Minibinder variants against a DUF1795 domain-containing protein

The target is a DUF1795 domain-containing protein from Enterobacteriaceae.

Target sequence: MNYITHEGTLTLPGCDGFVDETVNILKLPQHQASLVISRARLSEGLLPDVYLSRQIAKLKKDTRHFLSSEPVPVMLGDIPALELSCSFEKQNVKIYQQLLCTQQTPALLVLSFTRLAPLDEAATQWWQQVKASFASRQA

Starting binder: GKVHLSPAELERRAFELFREDLALAGFLLAVLGDKGLSVEELAAFLRDEAKTNPSIRAEAERFGDAYIEAFARMLHRQLYEQ

All structures and outcomes here are computed, with nothing measured in a lab.

The starting binder is the first reference, and design 1 gives it F18G and F27D. Its Phe18 rests on target Ile25, and its Phe27 on target Lys90 and Ile95. Computed against the reference, the pair is negative for binding. The binder cannot be placed reliably, probably because two aromatic contacts are gone.

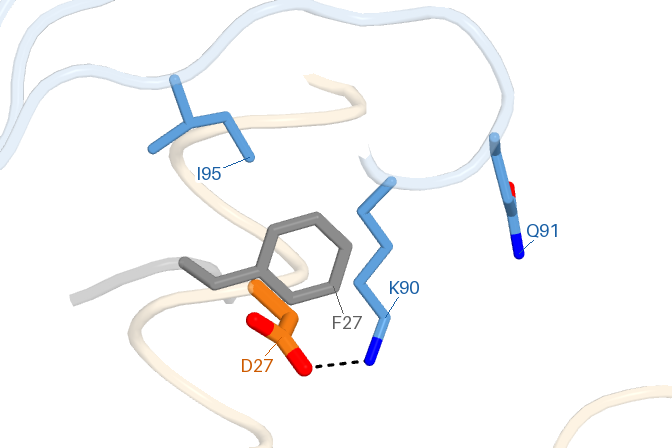
F27D beside target Lys90, Gln91 and Ile95, with the old side chain gray, the new one orange and target residues blue. Throughout, dashed lines are the polar contacts of just the one model drawn; some don't hold up in repeat predictions, and the text doesn't count them.

Design 2 carries G26Y and F45H. Binder Gly26 lies just off the target's strands, near Val36 and Ser112, while Phe45 leans on target Gln91. Following these edits, predicted binding is weaker. No dependable complex emerges, and tyrosine may not fit where glycine sits.

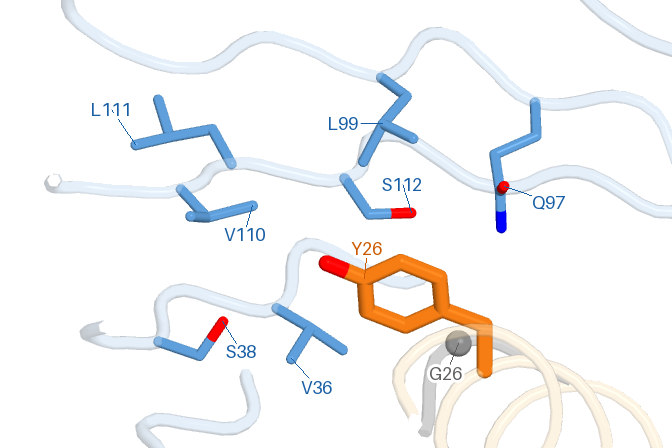
G26Y facing target Val36, Gln97 and Ser112.

Design 3 combines E20R and D34S. Binder Glu20 has backbone hydrogen bonds to target Tyr51 and Gln55, and Asp34 grazes target Lys27. With both introduced, predicted affinity falls. The binder's position becomes uncertain, perhaps because target Arg41 repels the new arginine.

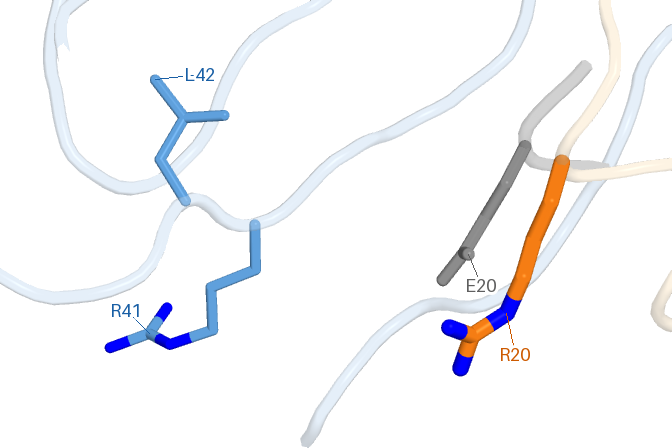
E20R near target Arg41 and Leu42.

Design 4 makes G26M, at the glycine facing the strands, and T52N, at a threonine hydrogen bonded to target Lys90. Set against the reference, its modelled binding is inferior. It has no trustworthy placement, and crowding at binder position 26 is again plausible.

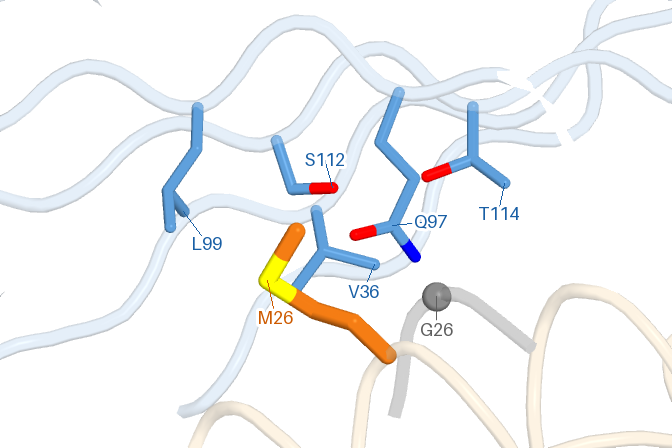
G26M facing target Val36, Gln97 and Thr114.

Design 5 has A30V and Q78Y. Binder Ala30 contacts target Leu116, and Gln78 skims target Val23 and Ile25. As predicted here, the pair is a non-event for binding and is not kept. Val30 also reaches target Ala33, Ser34 and Thr114, while Tyr78 stays peripheral. There seems to be room for valine, without evident benefit.

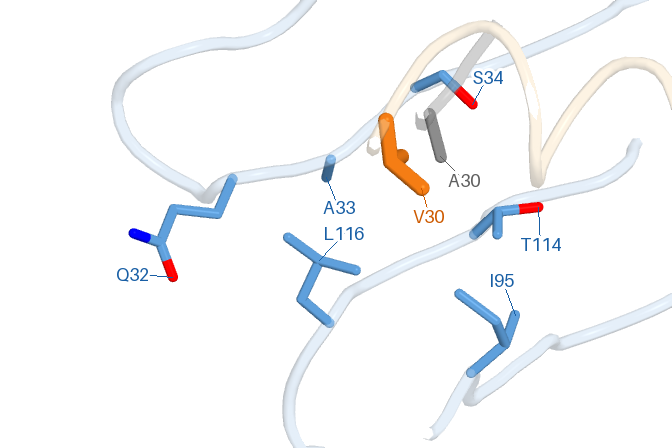
A30V among target Ala33, Ser34, Thr114 and Leu116.

Design 6 carries D48E and N53D. Binder Asp48, in helix 3, only brushes target Gln91, as loop residue Asn53 does target Asp62. The computed outcome is positive for binding, and this becomes the reference. Glu48 lies against target Gln91 and Asp53 forms a salt bridge with target Lys58, though binder Thr52 loses its hydrogen bond. Longer reach and complementary charge could each contribute.

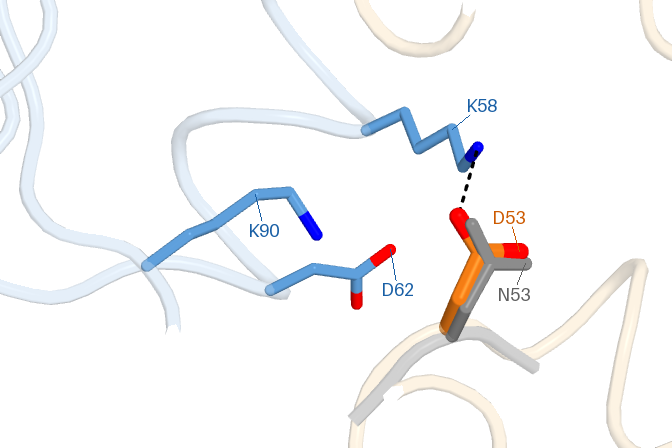
N53D near target Lys58, Asp62 and Lys90.

Design 7 combines R19E and T52R. Binder Arg19 lies along target Glu21 and Val23, with a backbone hydrogen bond to Ser38, and Thr52 now grazes target Asp62 and Lys90. After these edits, the binder is predicted to bind much more weakly. No reliable arrangement appears. Repulsion is a possible cause, since Glu19 would approach target Glu21, and Arg52 target Lys90.

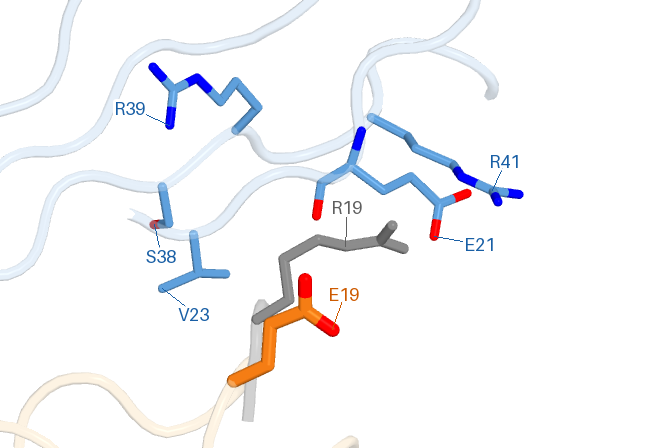
R19E beside target Glu21, Val23 and Arg41.

Design 8 makes E49A alone, at a glutamate that pairs with target Lys90 and hydrogen bonds to target Gln91. With alanine there, expected affinity falls. Ala49 hardly reaches Gln91. Binder Asp53 picks up a salt bridge to that lysine, apparently without making up for the missing carboxylate.

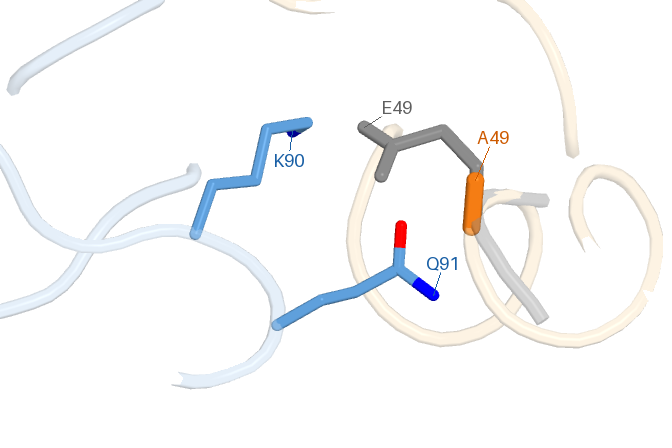
E49A beside target Lys90 and Gln91.

Design 9 has A23F and F27K, both in helix 2. Binder Ala23 touches target Leu59 and has backbone hydrogen bonds to Gln55 and Gln97, while Phe27 covers target Lys90 and Ile95. Its predicted binding is far inferior to the reference's, and the complex is left undefined. Phenylalanine may overfill a tight site, and Lys27 would bring positive charge toward target Lys90.

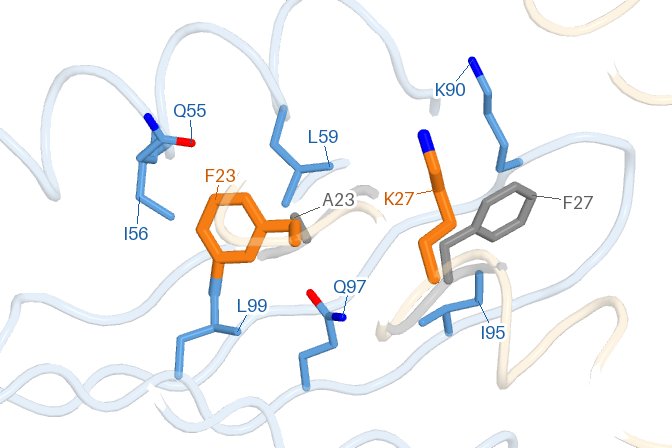
A23F and F27K near target Gln55, Leu59, Lys90 and Ile95.

Design 10 makes L29M, where the leucine contacts target Ile25, Lys27, Ser34 and Val36. The prediction reads as neutral for binding, so the reference stands. Methionine meets the same residues, suggesting that either hydrophobic side chain serves.

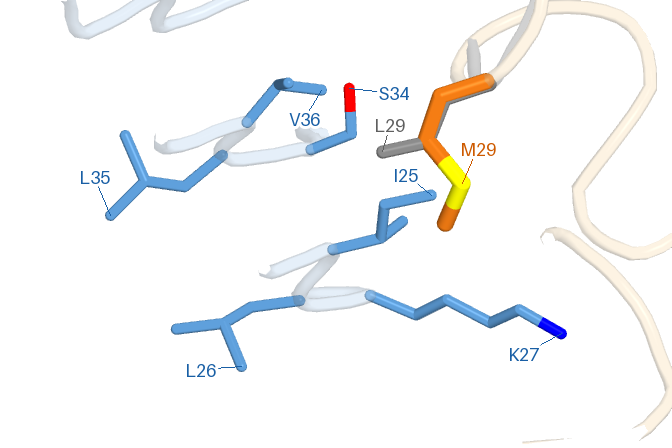
L29M over target Ile25, Lys27, Ser34 and Val36.

Design 11 combines E20W and A23V. The backbone of binder Glu20 bonds to target Tyr51, and Ala23 sits against target Leu59. Compared with the reference, the computed effect on binding is negative. No placement is convincing. Either bulkier residue might disturb the close approach that backbone hydrogen bonds require.

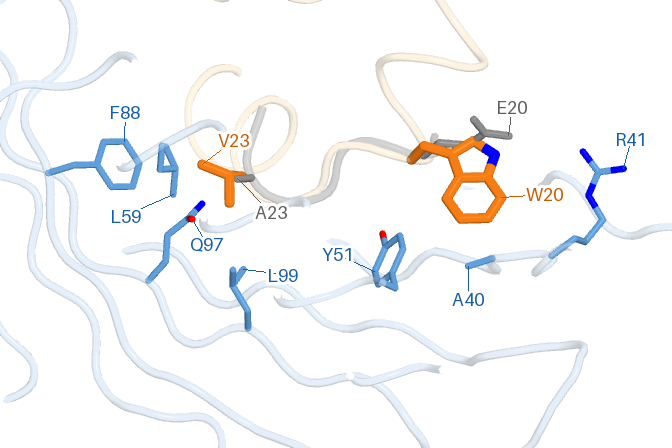
E20W and A23V near target Arg41, Tyr51, Leu59 and Gln97.

Design 12 carries L24E and F45E. Binder Leu24 skims target Lys58, and Phe45 holds target Gln91 through packing and a backbone hydrogen bond. Following these edits, modelled binding is weaker. Glu24 gains a salt bridge to target Lys90, but Glu45 nearly lets go of Gln91, and binder Asp53 loses target Lys58. The new charge pair seems not to cover those losses.

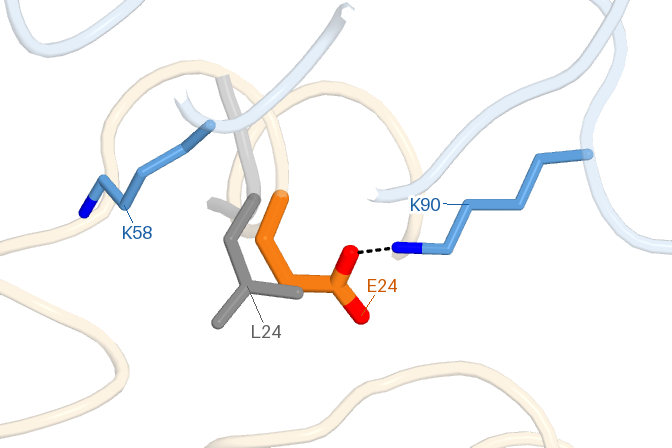
L24E near target Lys58 and Lys90.

Design 13 makes R19P and G26E, replacing the arginine on target Glu21 and Val23 and the glycine near target Val36. With these introduced, predicted affinity falls sharply. The binder finds no clear position. Proline could distort helix 1, and glutamate may force a charge into a cramped space.

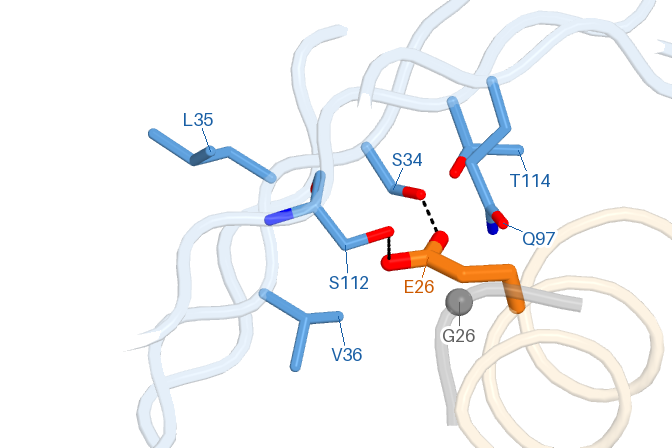
G26E facing target Ser34, Val36, Gln97 and Ser112.

Design 14 makes R19L alone, removing the same arginine from target Glu21 and Val23. Against the reference, its computed binding is inferior, and its contacts cannot be assigned with confidence. Arginine's length and its charge near Glu21 probably matter, despite target Arg41 nearby.

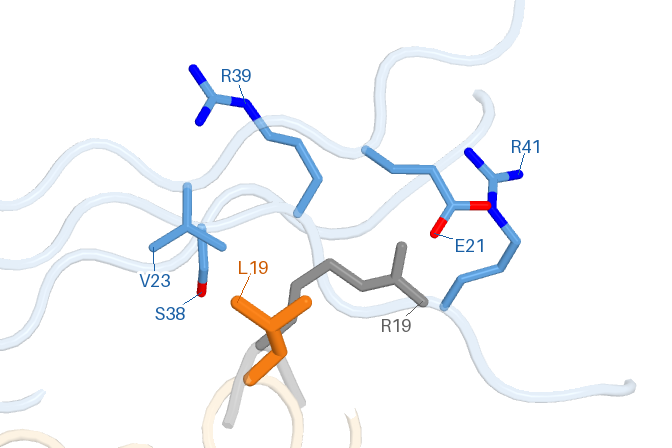
R19L beside target Glu21, Val23 and Arg41.

Design 15 makes P54S at the start of helix 4, where the proline rests on target Asp62. By prediction, this is a large gain for binding, and it becomes the reference. Ser54 hydrogen bonds to Asp62 through both backbone and side chain, and binder Asp53 adds a salt bridge to target Lys90. The likely reason is that serine offers the carboxylate an amide NH and a hydroxyl, both of which proline lacks.

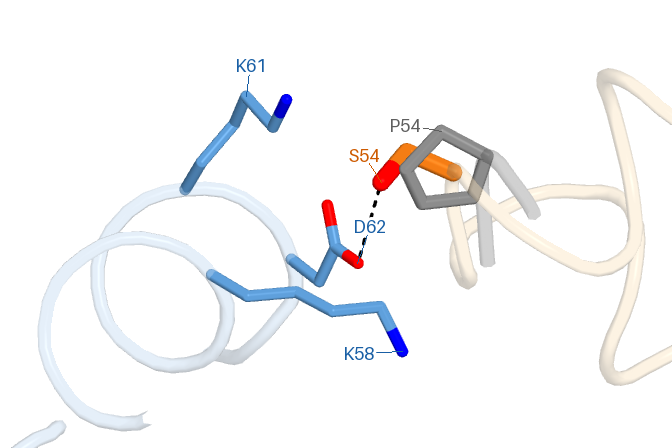
P54S near target Lys58, Lys61 and Asp62.

Design 16 combines F18S and R19L. Binder Phe18 covers target Ile25, and Arg19 engages target Glu21, Val23, Ser38 and the Arg39 backbone. The computed result is negative for binding. Ser18 makes no lasting contact, and Leu19 keeps only Val23 and Ser38, so helix 1 appears to lose part of its grip.

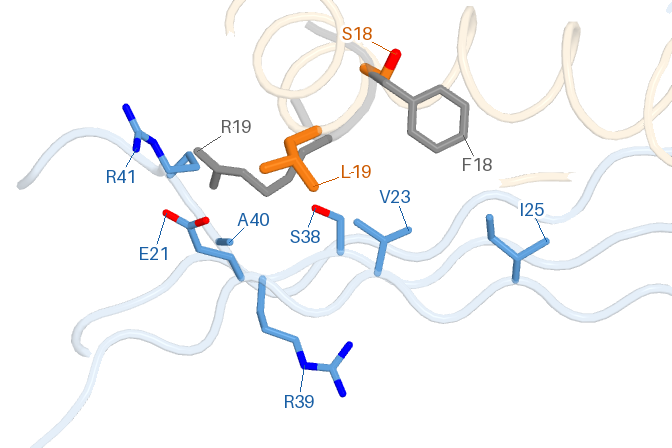
F18S and R19L near target Glu21, Val23, Ile25 and Ser38.

Design 17 has L22P and D53S. Binder Leu22 nestles among target Val36, Leu99, Val110, Leu111 and Ser112, and Asp53 bridges target Lys58 and Lys90. After these edits, the binder is expected to bind more weakly. Pro22 retains only Val110 and a backbone hydrogen bond to Ser112, and Ser53 forms neither salt bridge. Either loss could explain the result.

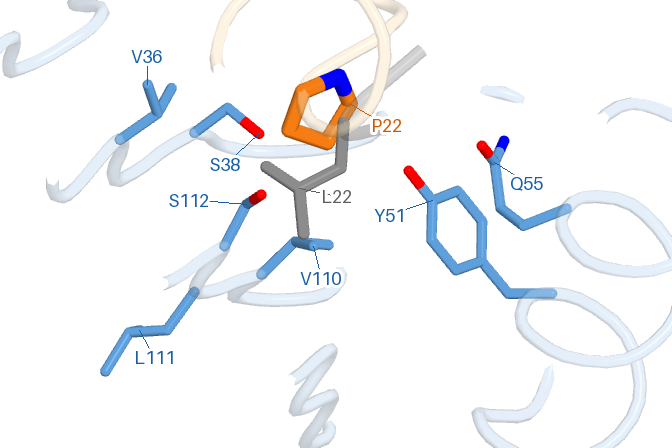
L22P among target Val36, Tyr51, Val110 and Ser112.

Design 18 carries D21Q and A25W. Binder Asp21 hydrogen bonds to target Gln55 and pairs with Lys58, while Ala25 grazes target Val36. With both in place, modelled affinity drops steeply. Gln21 still meets Lys58 but without a salt bridge, and Trp25 finds no stable partner. Binder Leu22 and Ala23 lose backbone hydrogen bonds, which suggests that helix 2 is unseated.

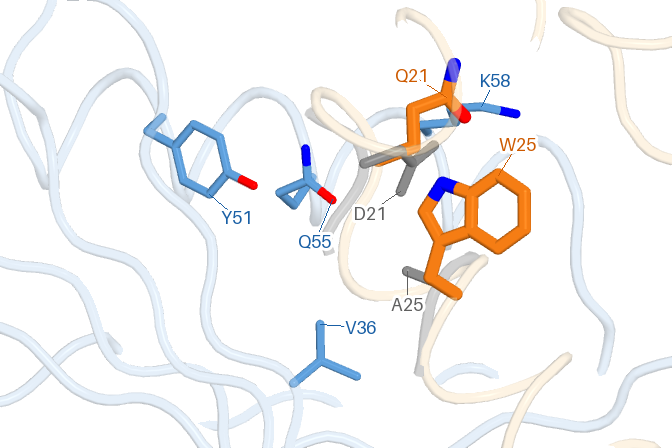
D21Q and A25W near target Val36, Tyr51, Gln55 and Lys58.

Design 19 combines E20D and L29V. Binder Glu20 touches target Leu42 and bonds through its backbone to Tyr51, and Leu29 spans target Ile25, Lys27, Ser34 and Val36. Set against the reference, its predicted binding is superior, and both edits are kept. Asp20 holds the old contacts and adds a hydrogen bond to the backbone of target Arg41, while Val29 covers just Ile25 and Val36. The shorter acid may be better placed, but neither edit is tested alone.

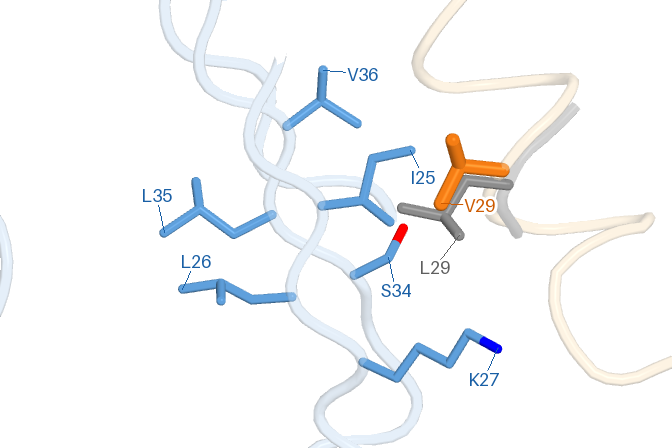
L29V over target Ile25, Lys27, Ser34 and Val36.

Design 19 ranks highest in the series, with predicted binding far better than the start's. It carries E20D, L29V, D48E, N53D and P54S.

Final binder: GKVHLSPAELERRAFELFRDDLALAGFLVAVLGDKGLSVEELAAFLREEAKTDSSIRAEAERFGDAYIEAFARMLHRQLYEQ

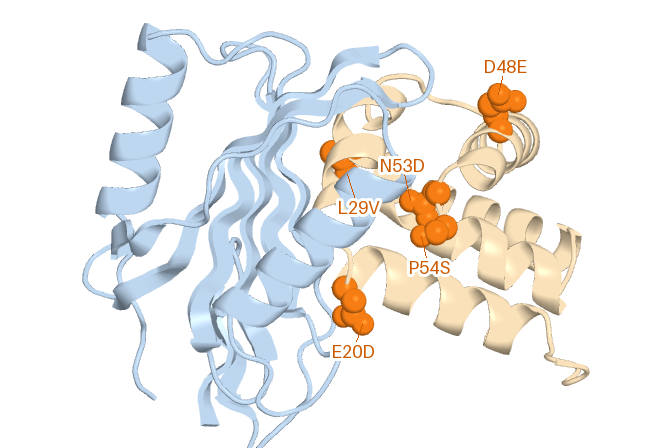
The final complex, with the target pale blue, the binder pale orange and side chains that differ from the start as orange spheres.

The predictions favor a binder that lays hydrophobic side chains on the target's strands: Phe15 and Phe18 around target Val23 and Ile25, Leu22 on target Leu99 and Val110, Phe27 on target Ile95, and leucine, methionine or valine at binder position 29. Around this core they favor arginine at binder position 19 and acids at 20, 21, 49 and 53, the last three pairing with target Lys58 or Lys90. Binder Phe45 and Glu48 rest on target Gln91. Single edits give the firmest support to binder Arg19, Glu49 and especially Ser54, a hydrogen bond donor to target Asp62.

The predictions disfavor enlarging binder Ala23, Ala25 or Gly26, replacing Phe18, Phe27 or Phe45 with small or polar residues, putting proline at 19 or 22, and adding positive charge near the target's lysines or Arg41. These cautions all come from paired edits, so each position's share remains uncertain.